User: The target is an acyl carrier protein from Phyllobacteriaceae: MNAIDNARRIVAEATHTPLDQLPEEAGVDTLESWDSIAHVNIILAVEEASQTQLTPEAIVSIVSVRTIAEILDGKTGSND

The starting binder is a nanobody: QVQLQESGGGLVQPGGSLRLSCAASGSGFSLILMGWYRQAPGKQREQVATIYVGGLIFYADSVKGRFTISRDNAKNTVYLQMNSLKPEDTAVYYCNAVYRPRSGRIEQSWGQGTQVTVSS

In silico complex, binder last:
Amino acid sequence: MNAIDNARRIVAEATHTPLDQLPEEAGVDTLESWDSIAHVNIILAVEEASQTQLTPEAIVSIVSVRTIAEILDGKTGSND
Amino acid sequence: QVQLQESGGGLVQPGGSLRLSCAASGSGFSLILMGWYRQAPGKQREQVATIYVGGLIFYADSVKGRFTISRDNAKNTVYLQMNSLKPEDTAVYYCNAVYRPRSGRIEQSWGQGTQVTVSS
Repeated sequence: MNAIDNARRIVAEATHTPLDQLPEEAGVDTLESWDSIAHVNIILAVEEASQTQLTPEAIVSIVSVRTIAEILDGKTGSND
Repeated sequence: QVQLQESGGGLVQPGGSLRLSCAASGSGFSLILMGWYRQAPGKQREQVATIYVGGLIFYADSVKGRFTISRDNAKNTVYLQMNSLKPEDTAVYYCNAVYRPRSGRIEQSWGQGTQVTVSS
């Protein structure tokens, strides 16, 4: 399963949004259900999936499916 | 532990304006987001506006164009400027913050709430 699909699943679970409504541009500015509670759960799920604590820069980037996928691909700051 | 203190609520006529403030206090944390939720009697709490540490802002559709969220990073304070207020905006408004303690898991805090009443 590729990083985009993993990111979509993380967001879908946290926001209770069907997968087919989560293109890679879906984010905090397009999903009303991506509230602060969902945001906490997304951060925790990304840390679990990457098996590391995220850097401040990575946390700032958690704003869309695409940017979560970049973290999961190792392109945006984890402490590995 | 982050503590949140709201202020600025009150009674206003339809079409009026209010400005809410929320100050985050405490030590040893990094803010990730701050924002405002509201809860009217008998309804579930809903997100109104949120500002993220990177500057991205969310607004609920019901308040777009009327409400403006802003942040003073030096004071760890978020503001909600509420213009063109309607009776439907009547609710208790809660400040929310999500943050990372210096060593620990992501946490969140809620304020005690401030009443906004829009009535003719």

Where do they meet?

Model: The nanobody covers a largely helical patch, with the target's hydrophobic Val40, Ile43, Leu44, Ile59 and Val60 flanked by Ser36, His39, Glu47 and Gln53. Numbering is sequential along each chain, not an antibody scheme. All structures and binding effects here are computed, not measured.

User: What affinity change is expected for Leu33→Arg, Tyr52→Asn and Gly54→Asp? Binder Leu33 touches target Ser36 and His39, Tyr52 meets target Val28 and His39, and Gly54 grazes target Val60.

Model: A large predicted decrease, with no reliable pose. Charged and polar replacements probably suit these packing positions poorly.

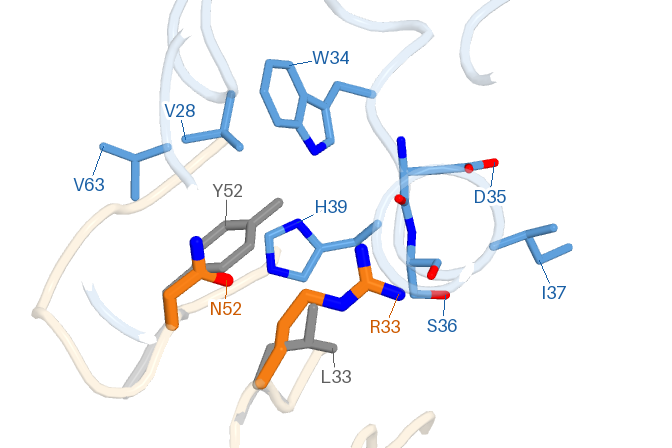
Leu33→Arg and Tyr52→Asn overlaid on the earlier pose, old side chains gray and new orange, with target residues including Val28, Ser36 and His39 blue. Each close-up shows one of several predicted models, with close polar atoms joined by dashes; the description keeps to bonds found in a majority of the models.

User: My colleague thinks Tyr52→Leu, Gly54→Val and Arg100→Trp weaken binding. Is that so? Binder Arg100 forms a salt bridge with target Glu47 and touches target Gln53.

Model: Yes, predicted binding is weaker. The pose is uncertain, but tryptophan cannot form that salt bridge, which may contribute.

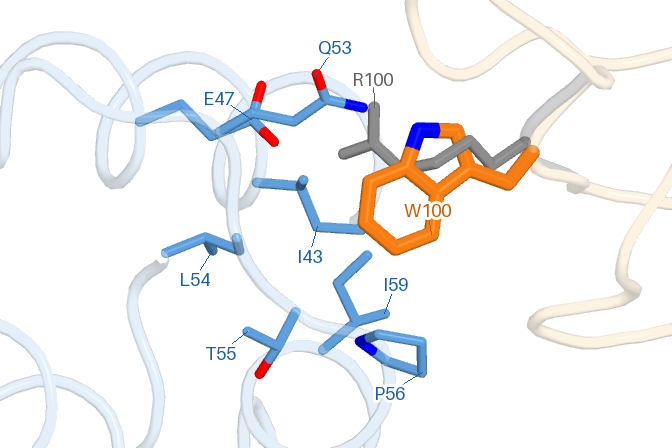
Arg100→Trp overlaid on the earlier pose, near target Glu47 and Gln53.

User: Do Ile32→Ser and Leu33→His improve affinity? Binder Ile32 rests against target Ile43 and Ile59.

Model: No, predicted affinity drops sharply, and no convincing pose emerges. Losing two hydrophobic side chains is a plausible cause.

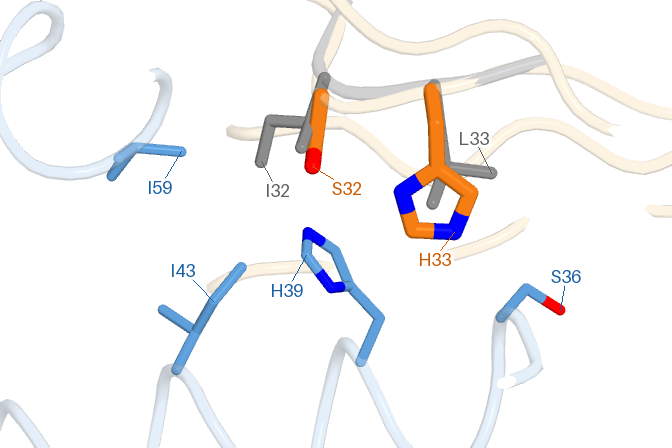
Ile32→Ser and Leu33→His overlaid on the earlier pose, near target His39, Ile43 and Ile59.

User: Would Leu56→Met and Phe58→Tyr give a firmer hold? Binder Leu56 touches target Val28 and Val63, and Phe58 meets target Glu32.

Model: No, the modelled hold is less firm. Without a dependable pose, the cost of these conservative mutations is unexplained.

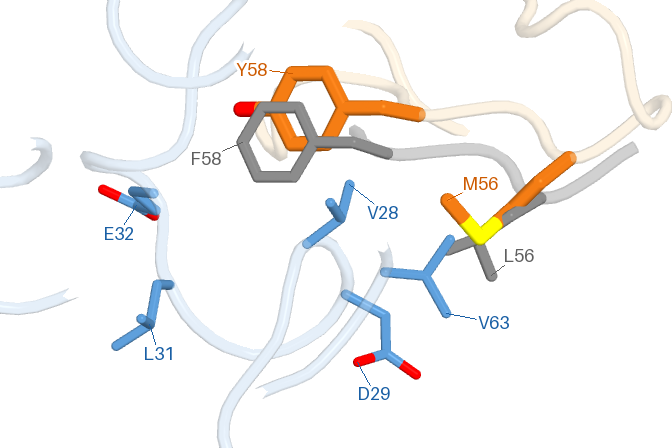
Leu56→Met and Phe58→Tyr near target Val28, Glu32 and Val63.

User: Is the Tyr52→Met, Val53→Ile variant worse than the starting binder? Tyr52 contacts target Val28 and His39, and Val53 contacts target Val60.

Model: No, it is predicted to be better and becomes the template, the design that further mutations build on. Met52 keeps target His39, while Ile53 touches target Pro56 as well as Val60. The pose shifts: binder Gln47 and Thr50 now meet target Ser36, though binder Tyr37 loses its hydrogen bond to that residue's backbone. A flexible methionine and a larger isoleucine may together seat the loop better.

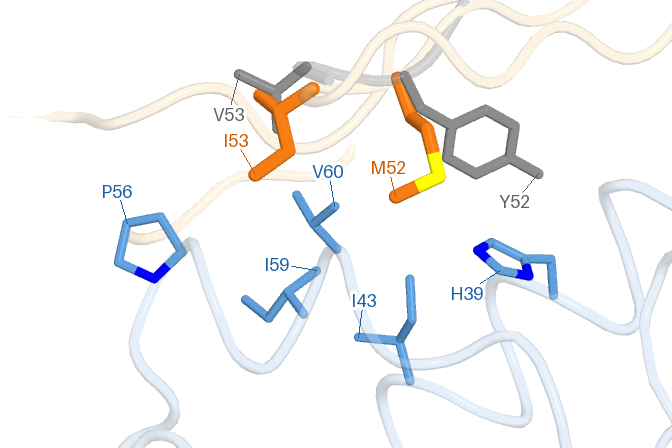
Tyr52→Met and Val53→Ile near target His39, Pro56 and Val60, with the old binder overlaid on the new pose.

User: What change is expected from Gly54→Arg and Gly104→Glu? Gly54 brushes target Val60, and Gly104's backbone hydrogen-bonds to target Gln53.

Model: A decrease in predicted affinity. Arg54 gains a salt bridge to target Glu57, but the backbone bond disappears and binder Ile53 loses target Pro56 and Val60. Those losses apparently outweigh the new charge pair.

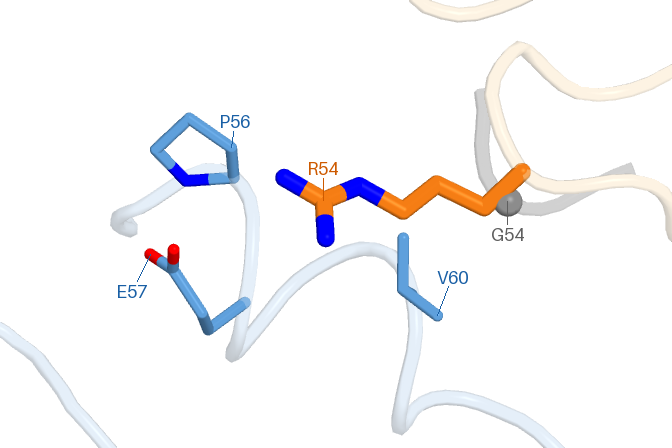
Gly54→Arg near target Pro56, Glu57 and Val60.

User: Is my colleague right that Gly28→Asp, Met52→Tyr and Gln108→Val weaken binding? Binder Gly28 has no stable contact, Met52 touches target His39, and Gln108 skims target Val40 and Leu44.

Model: Yes, computed binding is weaker. Tyr52 regains target Val28, but the pose shifts and binder Gln47 and Thr50 leave target Ser36. Restoring tyrosine may undo the earlier reseating, though the other mutations could contribute.

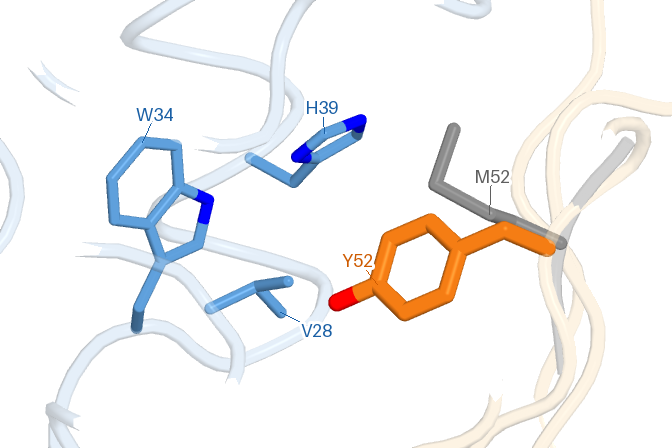
Met52→Tyr near target Val28, Trp34 and His39, with the old binder overlaid on the new pose.

User: Does affinity improve with Ile32→Lys, Met52→Pro and Ile53→Met? Ile32 touches target Ile59, Met52 target His39, and Ile53 target Pro56 and Val60.

Model: No, predicted affinity falls steeply, with no trustworthy pose. Lysine may bring charge against a nonpolar surface, and proline may distort the loop.

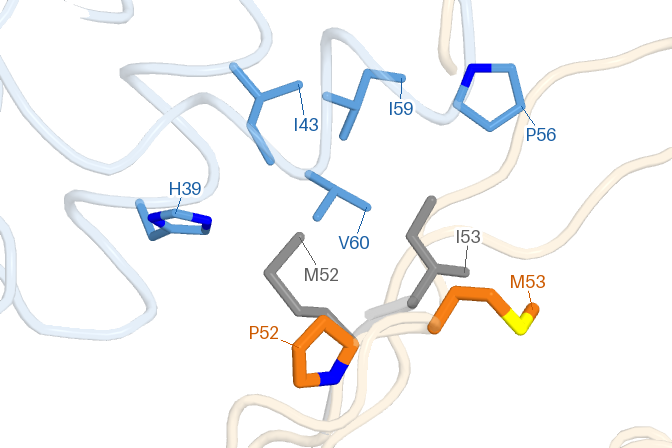
Met52→Pro and Ile53→Met overlaid on the earlier pose, near target His39, Pro56 and Val60.

User: With Leu33→Ala, Arg102→Leu and Gln108→Phe, would the binder hold more firmly? Leu33 now touches target Val40, Arg102 has no lasting contact, and Gln108 skims target Val40 and Leu44.

Model: Yes, more firmly in the prediction, and this variant becomes the template. Phe108 packs against target Val40 and Leu44, while Ala33 and Leu102 make no stable contact and binder Tyr37 loses its hydrogen bond to target Ser36. Covering hydrophobic surface with a ring plausibly helps, but the three effects cannot be separated.

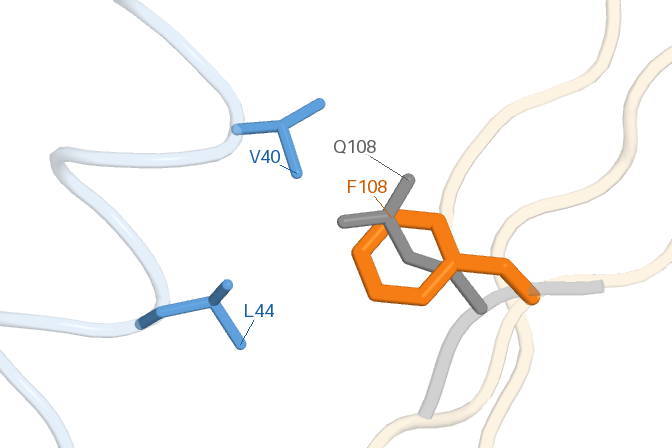
Gln108→Phe near target Val40 and Leu44.

User: Is the Leu56→Ser, Arg100→His variant worse than this template? Leu56 lightly touches target Val28 and His39, and Arg100 pairs with target Glu47.

Model: Yes, predicted binding is far worse. Ser56 loses contact, and His100 hydrogen-bonds to target Glu47 in place of the salt bridge. A mostly neutral histidine probably substitutes poorly for arginine.

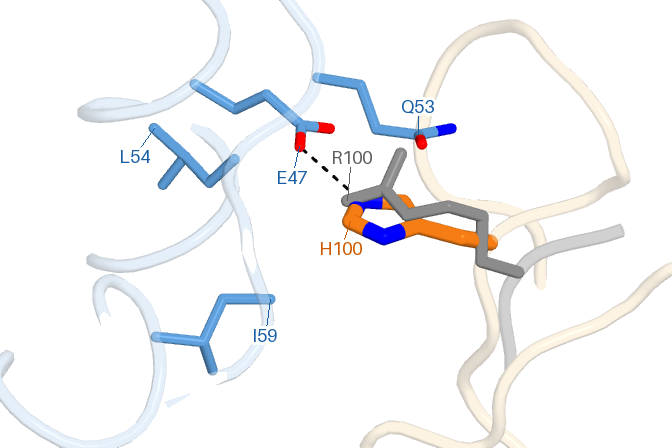
Arg100→His near target Glu47 and Gln53.

User: What is expected from Met52→Leu, Arg100→Lys and Gly104→Asp? Met52 meets target His39, Arg100 target Glu47 and Gln53, and Gly104 target Gln53.

Model: A large decrease in computed affinity. Leu52 retains its contact and Lys100 the salt bridge, but both the packing and the backbone bond to target Gln53 are lost. Positive charge alone seems insufficient here.

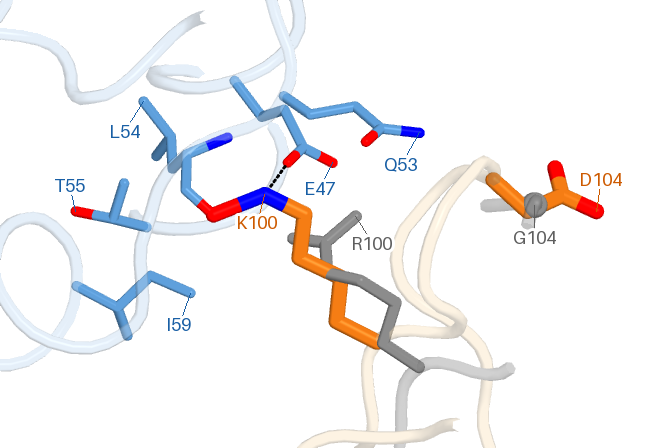
Arg100→Lys and Gly104→Asp near target Glu47 and Gln53.

User: Do Ile32→Tyr, Val98→Ile and Ile106→Phe weaken binding, as my colleague thinks? The old residues touch target Ile59, Val40 and Leu44, respectively.

Model: Yes, predicted binding is much weaker. All three contacts persist and Phe106 adds target Ile43, so the contacts do not explain it. The extra bulk may fit badly.

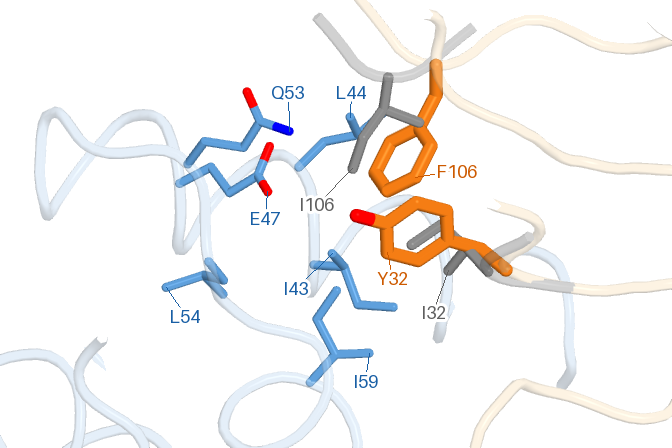
Ile106→Phe and Ile32→Tyr near target Ile43, Leu44 and Ile59.

User: Do Gly54→Glu and Pro101→Gly improve affinity? Gly54 grazes target Val60, and binder Pro101 has no consistent contact.

Model: No, modelled affinity drops greatly, despite new hydrogen bonds to target Ser36. Glu54 lies against target Val60, and binder Ile53 loses target Pro56. Charge beside a hydrophobic residue, or a floppier loop without proline, could be responsible.

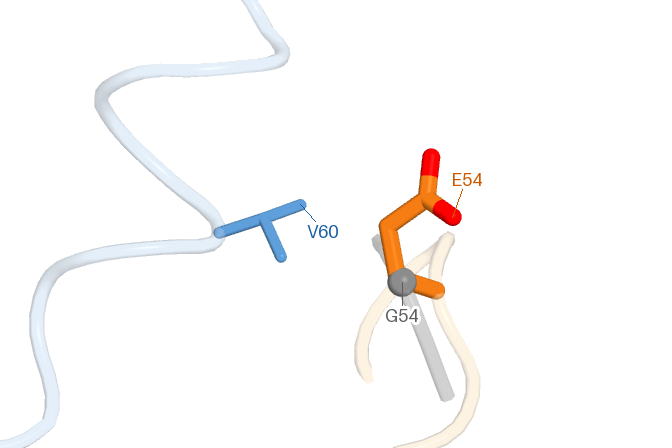
Gly54→Glu near target Val60.

User: Would Gly104→Trp and Phe108→Tyr tighten the hold? Gly104 hydrogen-bonds to target Gln53, and Phe108 covers target Val40 and Leu44.

Model: No, the predicted hold is far looser. Trp104 touches target Gln51, Thr52 and Gln53 but lacks the backbone bond, and Tyr108 only brushes target Val40. The added hydroxyl may suit that nonpolar patch poorly.

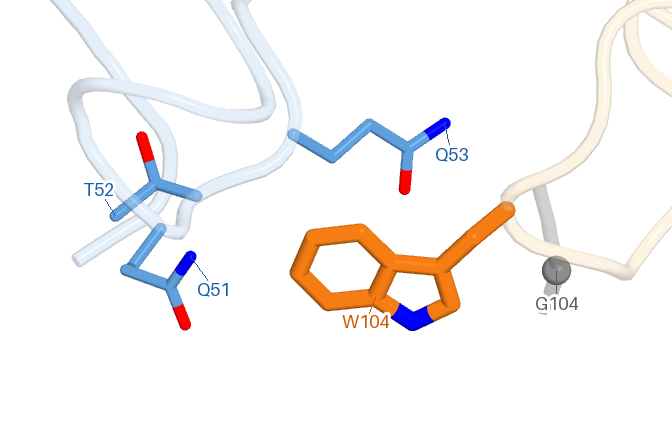
Gly104→Trp near target Gln51, Thr52 and Gln53.

User: Is the Phe58→Ile, Arg100→Tyr variant worse than the template? Phe58 now spans target Val28, Trp34, Asp35, Ser36 and His39, and Arg100 pairs with target Glu47.

Model: Yes, it is predicted to be worse. Ile58 loses target Val28 and Trp34, while Tyr100 trades the salt bridge for hydrogen bonds to target Glu47 and the backbone of target Leu54. Reduced coverage and lost charge may both matter.

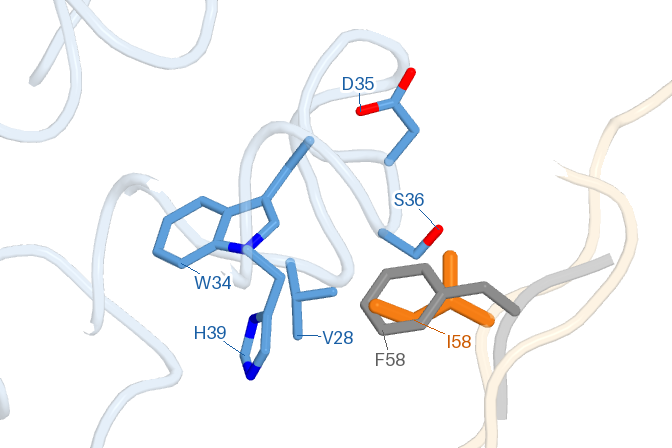
Phe58→Ile near target Val28, Trp34 and His39.

User: What change is expected for Met52→Leu, Leu56→Phe and Arg100→Phe? Met52 touches target His39, Leu56 skims target Val28 and His39, and Arg100 contacts target Glu47 and Gln53.

Model: A large decrease in predicted affinity, with no reliable pose. Phenylalanine cannot pair with target Glu47, which probably contributes.

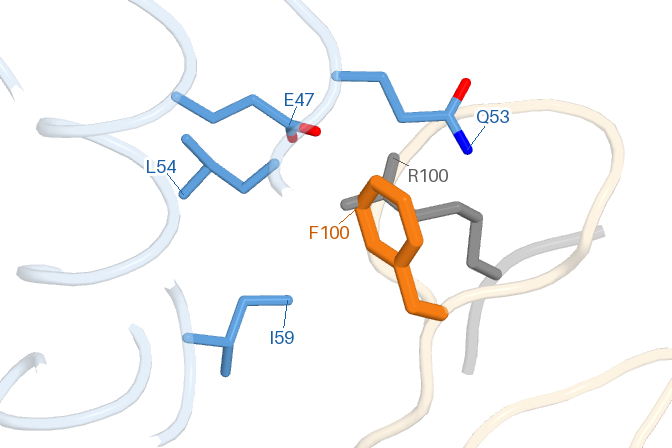
Arg100→Phe near target Glu47 and Gln53.

User: Which design comes out best overall?

Model: The one carrying Leu33→Ala, Tyr52→Met, Val53→Ile, Arg102→Leu and Gln108→Phe: QVQLQESGGGLVQPGGSLRLSCAASGSGFSLIAMGWYRQAPGKQREQVATIMIGGLIFYADSVKGRFTISRDNAKNTVYLQMNSLKPEDTAVYYCNAVYRPLSGRIEFSWGQGTQVTVSS

It is predicted to bind far better than the start, with moderate confidence in its interface.

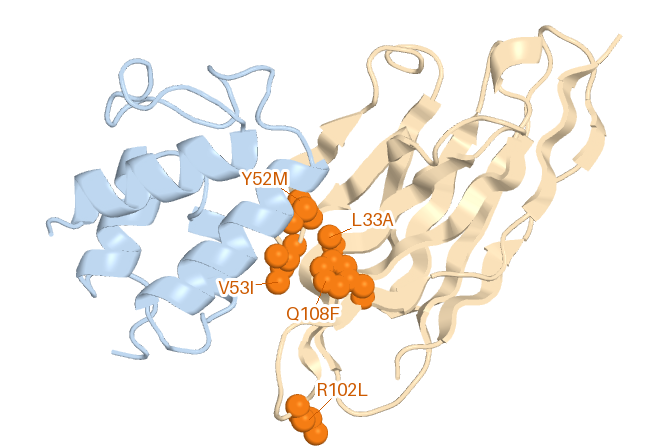
The final complex, target pale blue and binder pale orange, with side chains that differ from the start as orange spheres.

User: What does this target want from a binder?

Model: The predictions favor well-fitted hydrophobic side chains: binder Ile32 and Ile53 against target Ile59 and Pro56, Met52 against target His39, and binder Val98, Ile106 and Phe108 over target Val40 and Leu44. Binder Phe58 spreads its ring across the target's Val28 and Trp34 region, while binder Gln47 and Thr50 meet target Ser36. At the polar edge, they favor binder Arg100 pairing with target Glu47, and Gly104 offering its backbone to target Gln53.

They disfavor variants that replace binder Gly54, Arg100 or Gly104, put polar side chains at binder positions 32 and 33, or enlarge several packed residues together. Every variant combines mutations, so each preference at a single position remains an inference.